A tryptophan on a helical face of the target, a bacterial RNA polymerase sigma-24 subunit of the ECF subfamily, marks the site approached by this 120-residue nanobody. Hydrophobic side chains lie to one side of it and acidic ones to the other. All structures, and all verdicts on whether binding rises, falls or holds, are computed rather than measured.

Target sequence: MTAHYPDNSHDLALLHAIAAGDRDALATLYRGYHRRLGQFLTRLTRRTDLIEEIINDCFWVVWQKAGTFRGDSRVSTWIMGISYRCGLKVLRQSGGLDASDDADDGAAAERNHPGINPGDDRELRDWLAKGLARLSADQRLVLELAYTHGHSIEEIAVITQAPVGTVKARMFHARVKLRNLLPGLAVGGTGTQDIQP

Starting nanobody: QLQLVESGGGLVQAGGSLRLSCTASGRAGFLGWFRQGPGKEREFVARIAWLSGNAYYADSVKGRFTISRDNAKNTLYLQMNSLKSEDTAVYYCAADTSRSFGSFVFEYSWGKGTRVTVSS

Modelled complex:
Amino acid sequence: MTAHYPDNSHDLALLHAIAAGDRDALATLYRGYHRRLGQFLTRLTRRTDLIEEIINDCFWVVWQKAGTFRGDSRVSTWIMGISYRCGLKVLRQSGGLDASDDADDGAAAERNHPGINPGDDRELRDWLAKGLARLSADQRLVLELAYTHGHSIEEIAVITQAPVGTVKARMFHARVKLRNLLPGLAVGGTGTQDIQP
Amino acid sequence: QLQLVESGGGLVQAGGSLRLSCTASGRAGFLGWFRQGPGKEREFVARIAWLSGNAYYADSVKGRFTISRDNAKNTLYLQMNSLKSEDTAVYYCAADTSRSFGSFVFEYSWGKGTRVTVSS
């Protein structure tokens, strides 16, 4: 299912107004991204209070830096990158506590691992979510950005501040691991494409 | 009513250090420090996140200034090292009495400011 996000021209108009000091434009952009960032940031931490703080920190940076945006990327790529960097700062201060908790949810996924029917799209989505919980943090982020948020490999490299080759390798290893964890309708059958070497 | 009192300002030679304090009269969610130089608009200096304690700095002060807080004393600090003449300003602390970006109207409490003058 494709996420329904505003196109880049809408976000760009808001960002230009923000750079000119328009506080209503900032509030509009914040509301438009709040759910998307909330979903994305659950991959870093399950604490909803920390997620709200990260989003607030992100939009403080958007307010301060809107005039420096050059259009080299989509506005969504730029905002997601800011939120990722803010989220990493929180994880470092928390001592990695929330990242470890996400990894431990794999035991819950094992309890919910019935003999799955490959033709059920709801069960496939449930399987994918549980499989994502069993990946490394870096692997989860790359898959989430690609498949939930619709970012290209190049955009993910910008967001995560990683080389394109590193993103490709993370994507490849994540897909292999999910294929091994989710027999039947493998993640590769969900429209994922081979990363061009 | 939340009241914020800044202190620690003064006259200092370039290269010197000062520590600013901001004490709240009651429970406060401290936001950070701002400053206003002569003939300039008020500008962001440093912010500290409420839950994580993560610090964020303007590029002009990064590496020289350190923000911190003591929640038990309701106090926010700004340690300013390697001071330059361009750091001359009235410094204000700000506190957030909510945690909402909902309307995105900055409804912060502000102190009266403390003056910092850096002489060459």
């Amino acid at each position: 299912m494709t996420a329904h996000y505003p196109d880049n021209s809408h976000d760009l108009a808001l960002l230009h107004a923000i750079a000119a000091g328009d506080r209503d434009a900032l509030a509009t952009l914040y509301r438009g991204y709040h759910r998307r960032l909330g979903q994305f940031l659950t991959r870093l931490t399950r604490r909803t209070d920390l997620i709200e703080e990260i989003i607030n920190d992100c939009f403080w940076v958007v307010w301060q830096k809107a005039g420096t945006f050059r259009g080299d990327s989509r506005v969504s790529t730029w905002i997601m990158g800011i939120s990722y960097r803010c989220g990493l700062k929180v994880l470092r201060q928390s001592g990695g506590l929330d990242a470890s908790d996400d990894a431990d949810d794999g035991a819950a996924a094992e309890r919910n691992h019935p003999g799955i029917n490959p033709g059920d799209d709801r069960e496939l989505r449930d399987w994918l979510a549980k499989g994502l919980a069993r990946l490394s943090a870096d692997q989860r982020l790359v898959l989430e950005l690609a498949y939930t948020h619709g970012h290209s490999i190049e955009e993910i490299a910008v967001i995560t501040q990683a080389p394109v080759g590193t993103v490709k390798a993370r994507m490849f290893h994540a897909r292999v691991k999910l294929r091994n964890l989710l027999p039947g309708l493998a993640v590769g059958g969900t429209g994922t494409q081979d990363i061009q070497p | 009513q939340l009241q914020l009192v800044e202190s620690g300002g003064g006259l200092v030679q370039a290269g010197g250090s000062l520590r600013l304090s901001c004490t709240a009269s009651g429970r406060a969610g401290f936001l950070g420090w701002f400053r206003q130089g002569p003939g300039k608009e008020r500008e962001f200096v440093a912010r500290i996140a409420w839950l994580s304690g993560n610090a964020y700095y303007a590029d002009s002060v990064k590496g020289r200034f350190t923000i911190s807080r003591d929640n038990a004393k309701n106090t926010l600090y700004l340690q300013m090292n390697s001071l330059k003449s361009e750091d001359t300003a009235v410094y204000y602390c700000a506190a957030d009495t909510s945690r909402s970006f909902g309307s995105f109207v900055f409804e912060y409490s502000w102190g009266k400011g403390t003056r910092v003058t850096v002489s060459s």

Numbering runs sequentially along each chain, without an antibody scheme. Initially, the binder's F44 and R47 rest on that tryptophan, target W60. The binder's CDR2 loop meets target E53, D57 and K89, while CDR3 brings phenylalanines to the patch around target L26. Each mutant is built on the best design so far, called the template.

## Mutant 1: N54D+F101R+Y108F

With N54D+F101R+Y108F, the nanobody is predicted to bind far less strongly. In the template, binder N54 hydrogen-bonds to target Q93 and the K89 backbone, F101 lies against target Y30 and N56, and Y108 grazes target W60. Introducing charges at neutral contact positions may be disruptive, but the mutant has no reliable pose in which to check this.

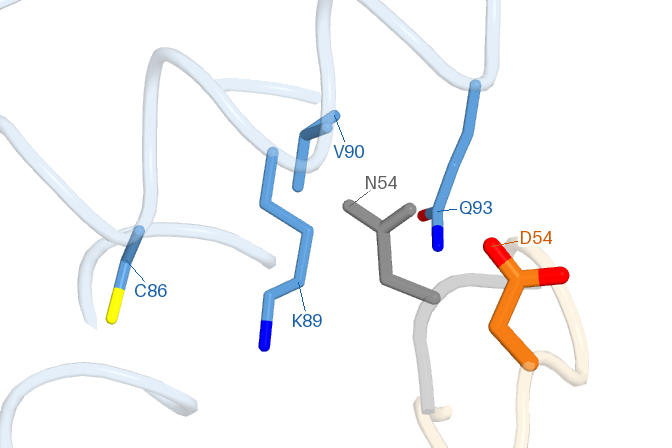
N54D beside target C86, K89, V90 and Q93, with the old side chain gray, the new one orange and target residues blue. In every panel, a dashed line is a polar contact in that particular model; the text goes by what most predictions agree on, which may be fewer bonds.

## Mutant 2: N54T+F104D

In silico, the affinity of N54T+F104D falls far below the template's. Threonine replaces the amide that reaches target K89 and Q93, and aspartate replaces a ring resting on target L26 and F59. A carboxylate is costly to bury among hydrophobic groups, which offers one explanation, although the new contacts are unresolved.

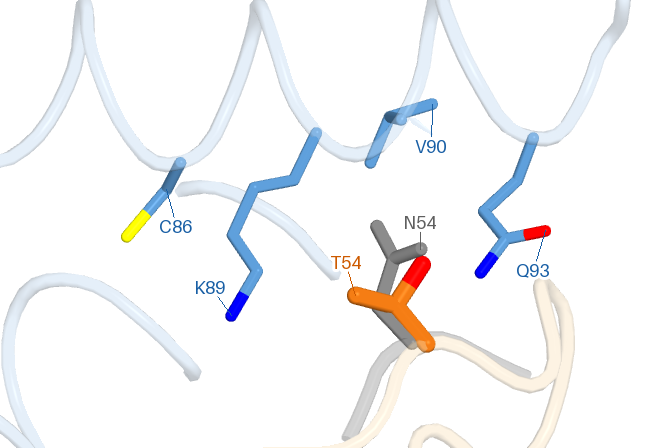
N54T laid onto the template's pose, near target C86, K89, V90 and Q93.

## Mutant 3: L51A+Y56W+F104N

For predicted binding, L51A+Y56W+F104N is very harmful. Alanine removes most of a leucine that fits against target D49, L50 and E53. Tryptophan lacks the hydroxyl of binder Y56, a hydrogen-bond partner of target D57, and position 104 again turns polar. No dependable complex emerges, so these costs cannot be separated.

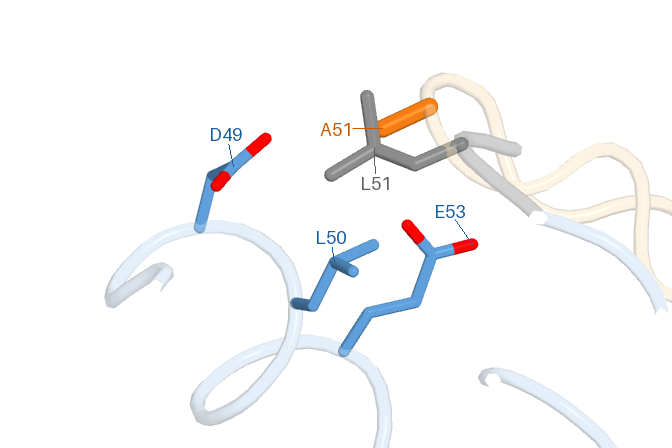
L51A with target D49, L50 and E53.

## Mutant 4: A49V+L51Y+F101L

If the template receives A49V+L51Y+F101L, it is expected to bind much more weakly. Binder A49 and L51 both sit against target E53, so enlarging them together may crowd that helix. Leucine also removes the aromatic ring beside target Y30. The mutant's placement is uncertain, leaving crowding as an inference.

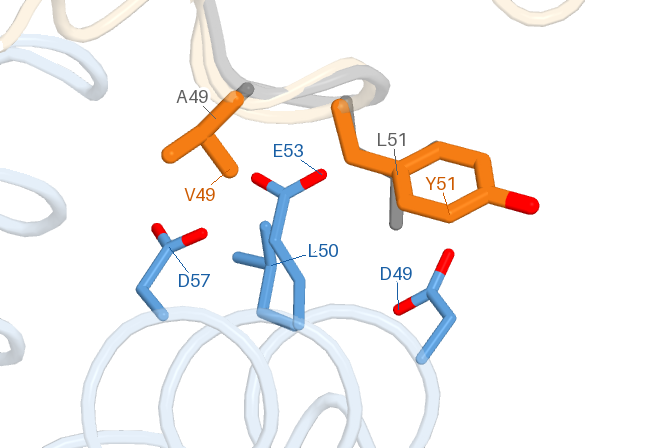
L51Y+A49V laid onto the template's pose, with target D49, L50, E53 and D57.

## Mutant 5: R47F+F101N+F104I

The computed affinity of R47F+F101N+F104I declines sharply. Binder R47 forms a salt bridge with target D57 while lying on W60. Phenylalanine could cover a tryptophan but cannot pair with an acid. CDR3 simultaneously gives up the rings facing target Y30, L26 and F59, and no convincing pose remains.

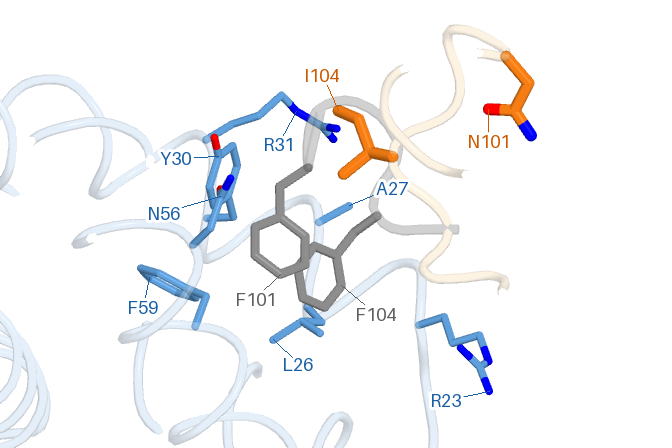
F104I+F101N laid onto the template's pose, among target R23, L26, A27, Y30, R31, N56 and F59.

## Mutant 6: A55T+G102S+S103R

For modelled binding, A55T+G102S+S103R makes little difference. Binder T55 keeps the hydrogen bond to target K89, which uses the binder's backbone and so needs no particular side chain. Position 102 loses its backbone bond to target R31, and the new R103 puts a positive charge near that same arginine. These apparent drawbacks are tolerated, but the starting design remains the template.

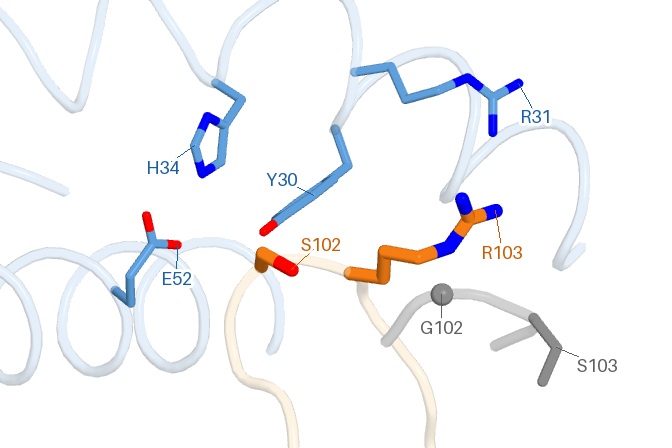
G102S+S103R near target Y30, R31, H34 and E52, with the old binder laid onto the new pose.

## Mutant 7: A49S+F101M+F104L

A nanobody carrying A49S+F101M+F104L is predicted to bind much less tightly. Serine adds a hydroxyl where alanine meets target E53, and flexible chains replace the rings facing target Y30, L26 and F59. Although each substitution is fairly conservative, the mutant cannot be placed reliably, and the contacts do not identify the cause.

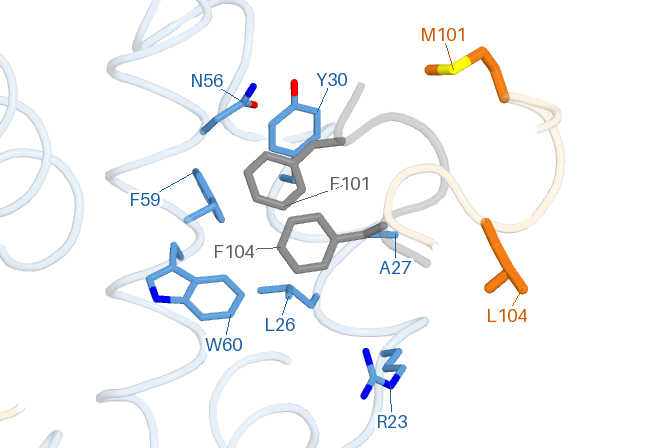
F101M+F104L laid onto the template's pose, with target R23, L26, A27, Y30, N56, F59 and W60.

## Mutant 8: N54T+A55T+S103G

In silico, N54T+A55T+S103G improves on the template's affinity. Binder T54 gives up asparagine's hydrogen bonds and nestles against target K89 and V90, whose aliphatic surfaces may suit its methyl group. T55 retains the backbone bond to target K89, and G103 brushes target Y30 where serine had no steady partner.

All three substitutions enter the template and share the credit. N54T also appeared in mutant 2, which makes F104D the likelier problem there.

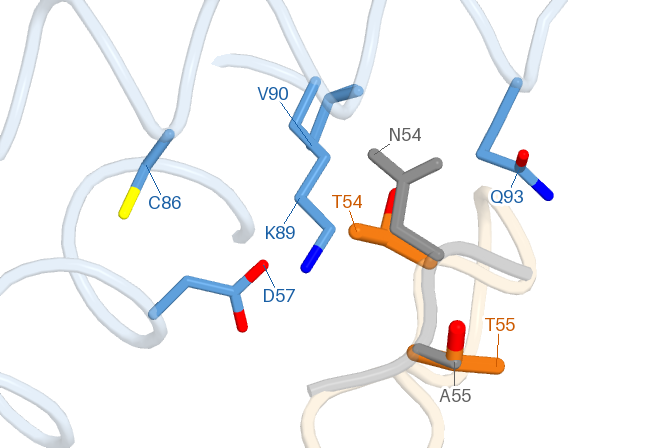
N54T+A55T beside target D57, C86, K89, V90 and Q93.

## Mutant 9: F101S+V105T+Y108W

The predicted effect of F101S+V105T+Y108W is negligible. In this template, binder F101 no longer holds a steady contact, which may be why serine can replace it. T105 loses valine's glancing touch on target R23, and W108 leans on target W60 as tyrosine does. The larger ring brings no evident benefit, and the template stays.

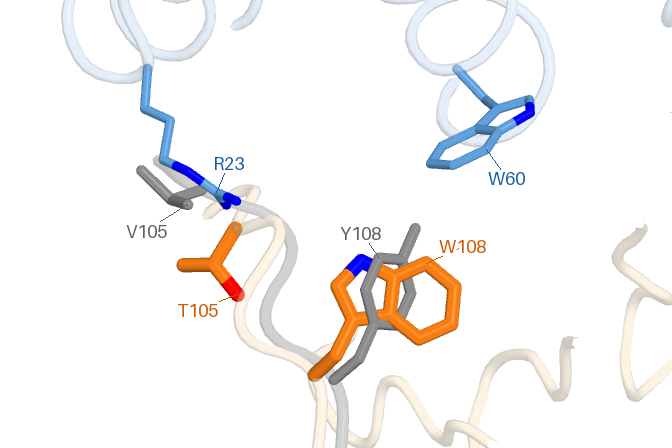
Y108W+V105T with target R23 and W60.

## Mutant 10: D96T+G102P+E107N

Given D96T+G102P+E107N, the nanobody is expected to bind more strongly. None of these CDR3 positions steadily contacts the target before or after. However, neighboring F101 now settles onto target L26, A27 and Y30, while binder T54 loses touch with target V90.

Proline restricts a backbone that glycine leaves flexible, so it may help position F101, though removing the acidic side chains could also reshape the loop. The whole set is carried forward.

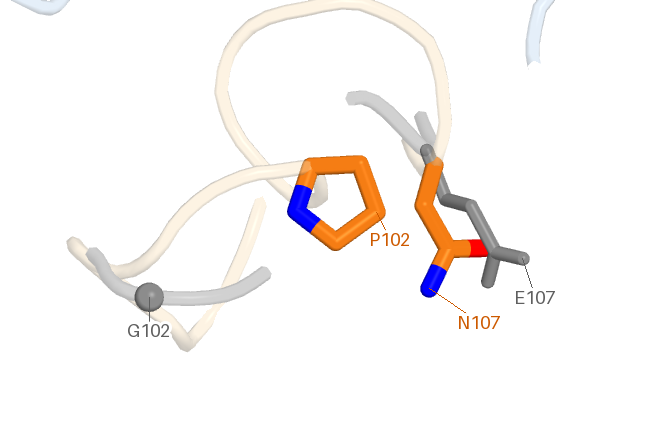
G102P+E107N with the old binder laid onto the new pose and no target residue close enough to draw.

## Mutant 11: A49F+L51Y+F101M

Computed affinity drops steeply with A49F+L51Y+F101M. As in mutant 4, larger side chains replace those fitted around target E53, again suggesting too little room. Methionine also replaces the ring now seated on target L26, A27 and Y30. Without a trustworthy pose, either loop could be responsible.

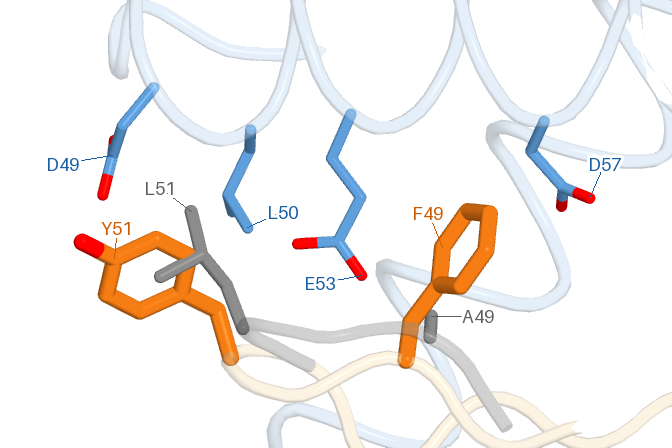
L51Y+A49F with target D49, L50, E53 and D57.

## Mutant 12: L51H+R99S+F106I

For predicted binding, L51H+R99S+F106I is severely damaging. Binder H51 keeps the backbone bond to target E53 but loses leucine's packing against D49, L50 and E53, perhaps because a flat, polar ring fits that surface poorly. S99 preserves the backbone bond to target N56. I106 still meets target R23 and W63 but no longer reaches L26.

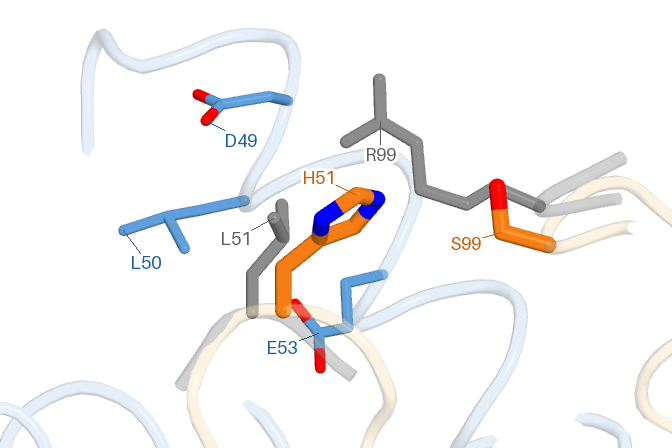
L51H+R99S with target D49, L50 and E53.

## Mutant 13: T54A+F106L

With T54A+F106L, the nanobody is predicted to bind about as strongly as the template, which is retained. Binder A54 touches target V90 as well as K89, and Y56 gains target V61. L106 keeps target R23 and W63 but loses L26, just as isoleucine did. That loss is tolerable here, which points toward L51H as the larger problem in mutant 12.

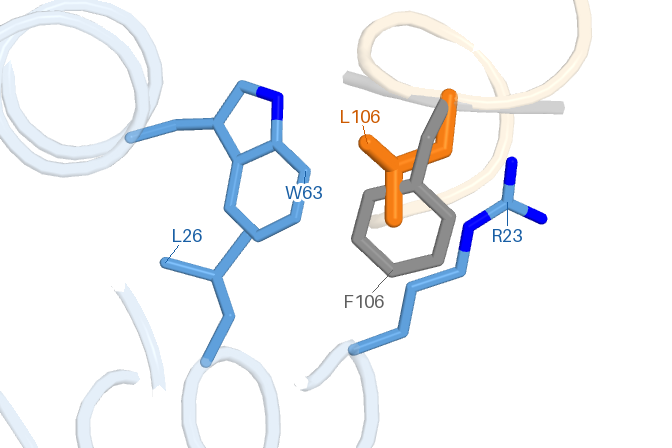
F106L beside target R23, L26 and W63.

## Mutant 14: L51V+G53D+Y56A

The modelled affinity of L51V+G53D+Y56A is far below the template's. The shorter V51 loses target D49, while binder D53, like glycine, only skims target Q93. A56 forfeits tyrosine's hydrogen bond to target D57 and its packing across D57, C86 and K89, leaving a faint touch on K89. This stripping of CDR2 plausibly outweighs binder T54 regaining target V90.

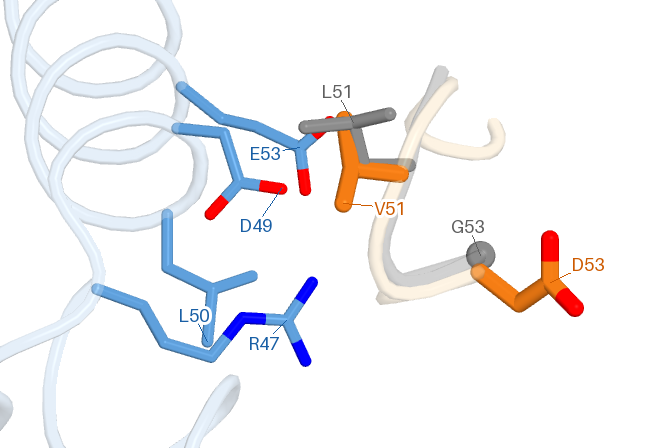
L51V+G53D with the target's R47, D49, L50 and E53.

## Mutant 15: F30I+F104P

For predicted binding, F30I+F104P is beneficial, and both substitutions join the template. Binder position 30, in CDR1, has no steady contact in either form. F104 by now rests on target N56 rather than L26 and F59. Proline preserves that contact, and neighboring V105 gains target F59.

Proline may favor a loop shape that seats the valine, although F30I could contribute indirectly. The earlier replacements of F104 were made while its ring had a different job, a reason to reread the contacts whenever the template changes.

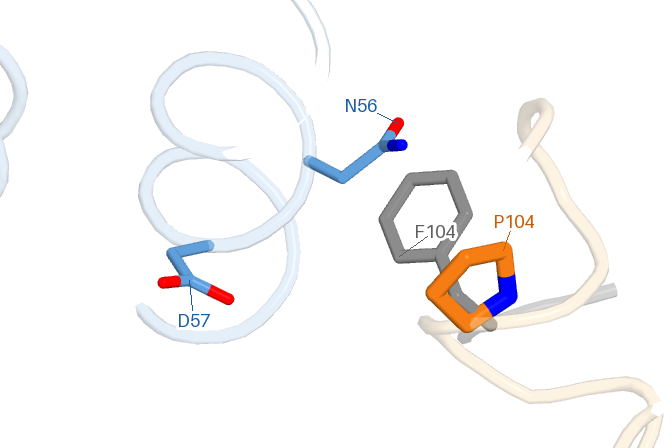
F104P beside target N56 and D57.

## Mutant 16: R47L+F106W

If R47L+F106W is introduced, binding is expected to weaken greatly. Binder L47 still covers target W60 but loses the salt bridge to D57. The bulkier W106 retains target R23 while leaving L26 and W63.

Elsewhere, binder Y56, F101 and P104 lose target W60, A27 and N56, respectively. Binder F34 gains target W60, F44 gains target Q64, and D59 forms a salt bridge with target K65. The pattern suggests a shifted interface whose new contacts do not repay the losses.

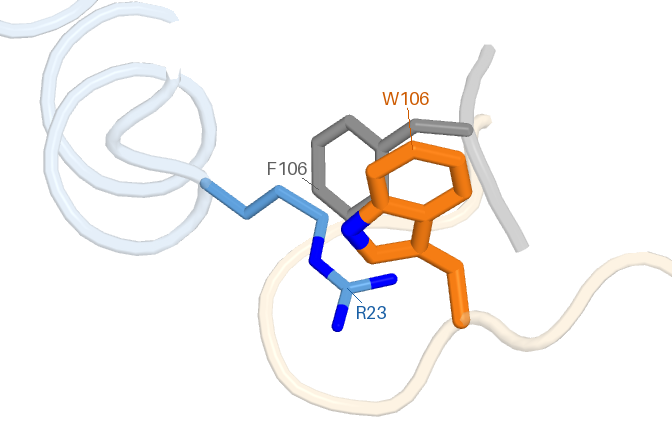
F106W near target R23, with the old binder laid onto the new pose.

## Mutant 17: L51E+V105N

In silico, affinity falls heavily with L51E+V105N. Binder E51 still touches target E53 but brings a negative charge close to D49, where repulsion is likely. N105 abandons valine's aromatic partners, target F59, W60 and W63, and merely grazes R23.

Binder W50 also loses its backbone bond to target E53, and S52 and Y56 lose target V90 and W60. New contacts from binder F34 to target W60 and T54 to target V90 apparently cannot compensate.

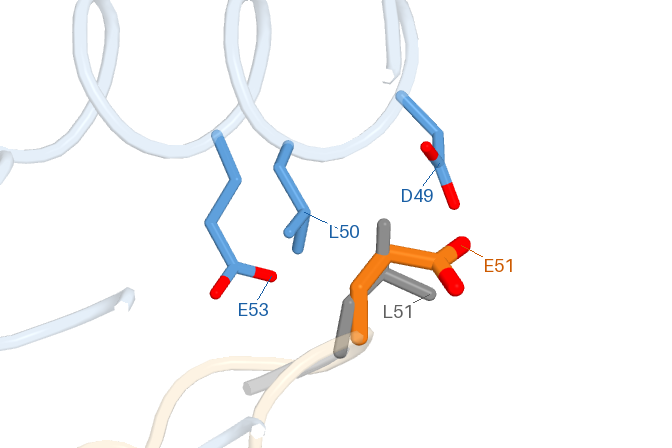
L51E with target D49, L50 and E53.

## What the target wants

The best design is mutant 15, which carries F30I+N54T+A55T+D96T+G102P+S103G+F104P+E107N. It is predicted to bind far better than the starting nanobody, and its interface is modelled with confidence.

Final sequence: QLQLVESGGGLVQAGGSLRLSCTASGRAGILGWFRQGPGKEREFVARIAWLSGTTYYADSVKGRFTISRDNAKNTLYLQMNSLKSEDTAVYYCAATTSRSFPGPVFNYSWGKGTRVTVSS

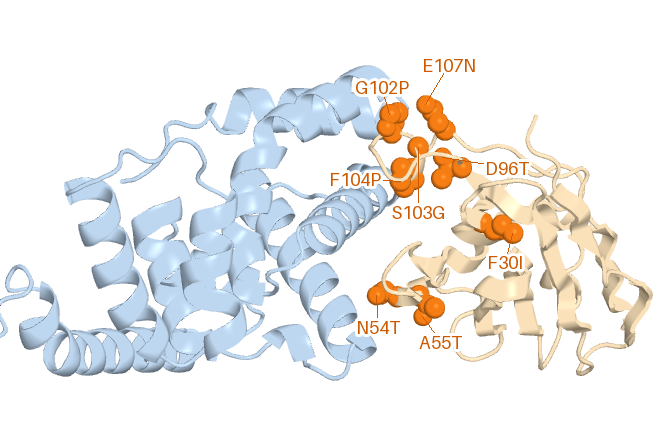
The final complex, with the target pale blue, the binder pale orange and side chains that differ from the start as orange spheres.

Along the target's acidic helix, the predictions favor keeping the original anchors. Binder R47 offers a positive charge to target D57, Y56 offers it a hydrogen bond, and both join F44 around target W60. The backbone of binder residues 50 to 52, with the S52 hydroxyl, holds target E53. Beside them, the preference is for a small alanine at 49 and leucine at 51. Every mutant replacing R47, A49, L51 or Y56 fares far worse, although none tests such a substitution alone.

Near target K89, compact threonine or alanine suits binder position 54, while position 55 works through its backbone. On the hydrophobic patch, the predictions favor binder F101 against target L26, A27 and Y30, V105 against target F59, W60 and W63, and phenylalanine or leucine at 106 against target R23 and W63. Prolines at 102 and 104 accompany the gains, possibly by shaping CDR3 to present those side chains.

The models argue against added bulk at binder position 49, an acid or a ring at 51, loss of the charge at 47, truncation of Y56, and a polar replacement for V105 once it sits among the target's aromatic residues.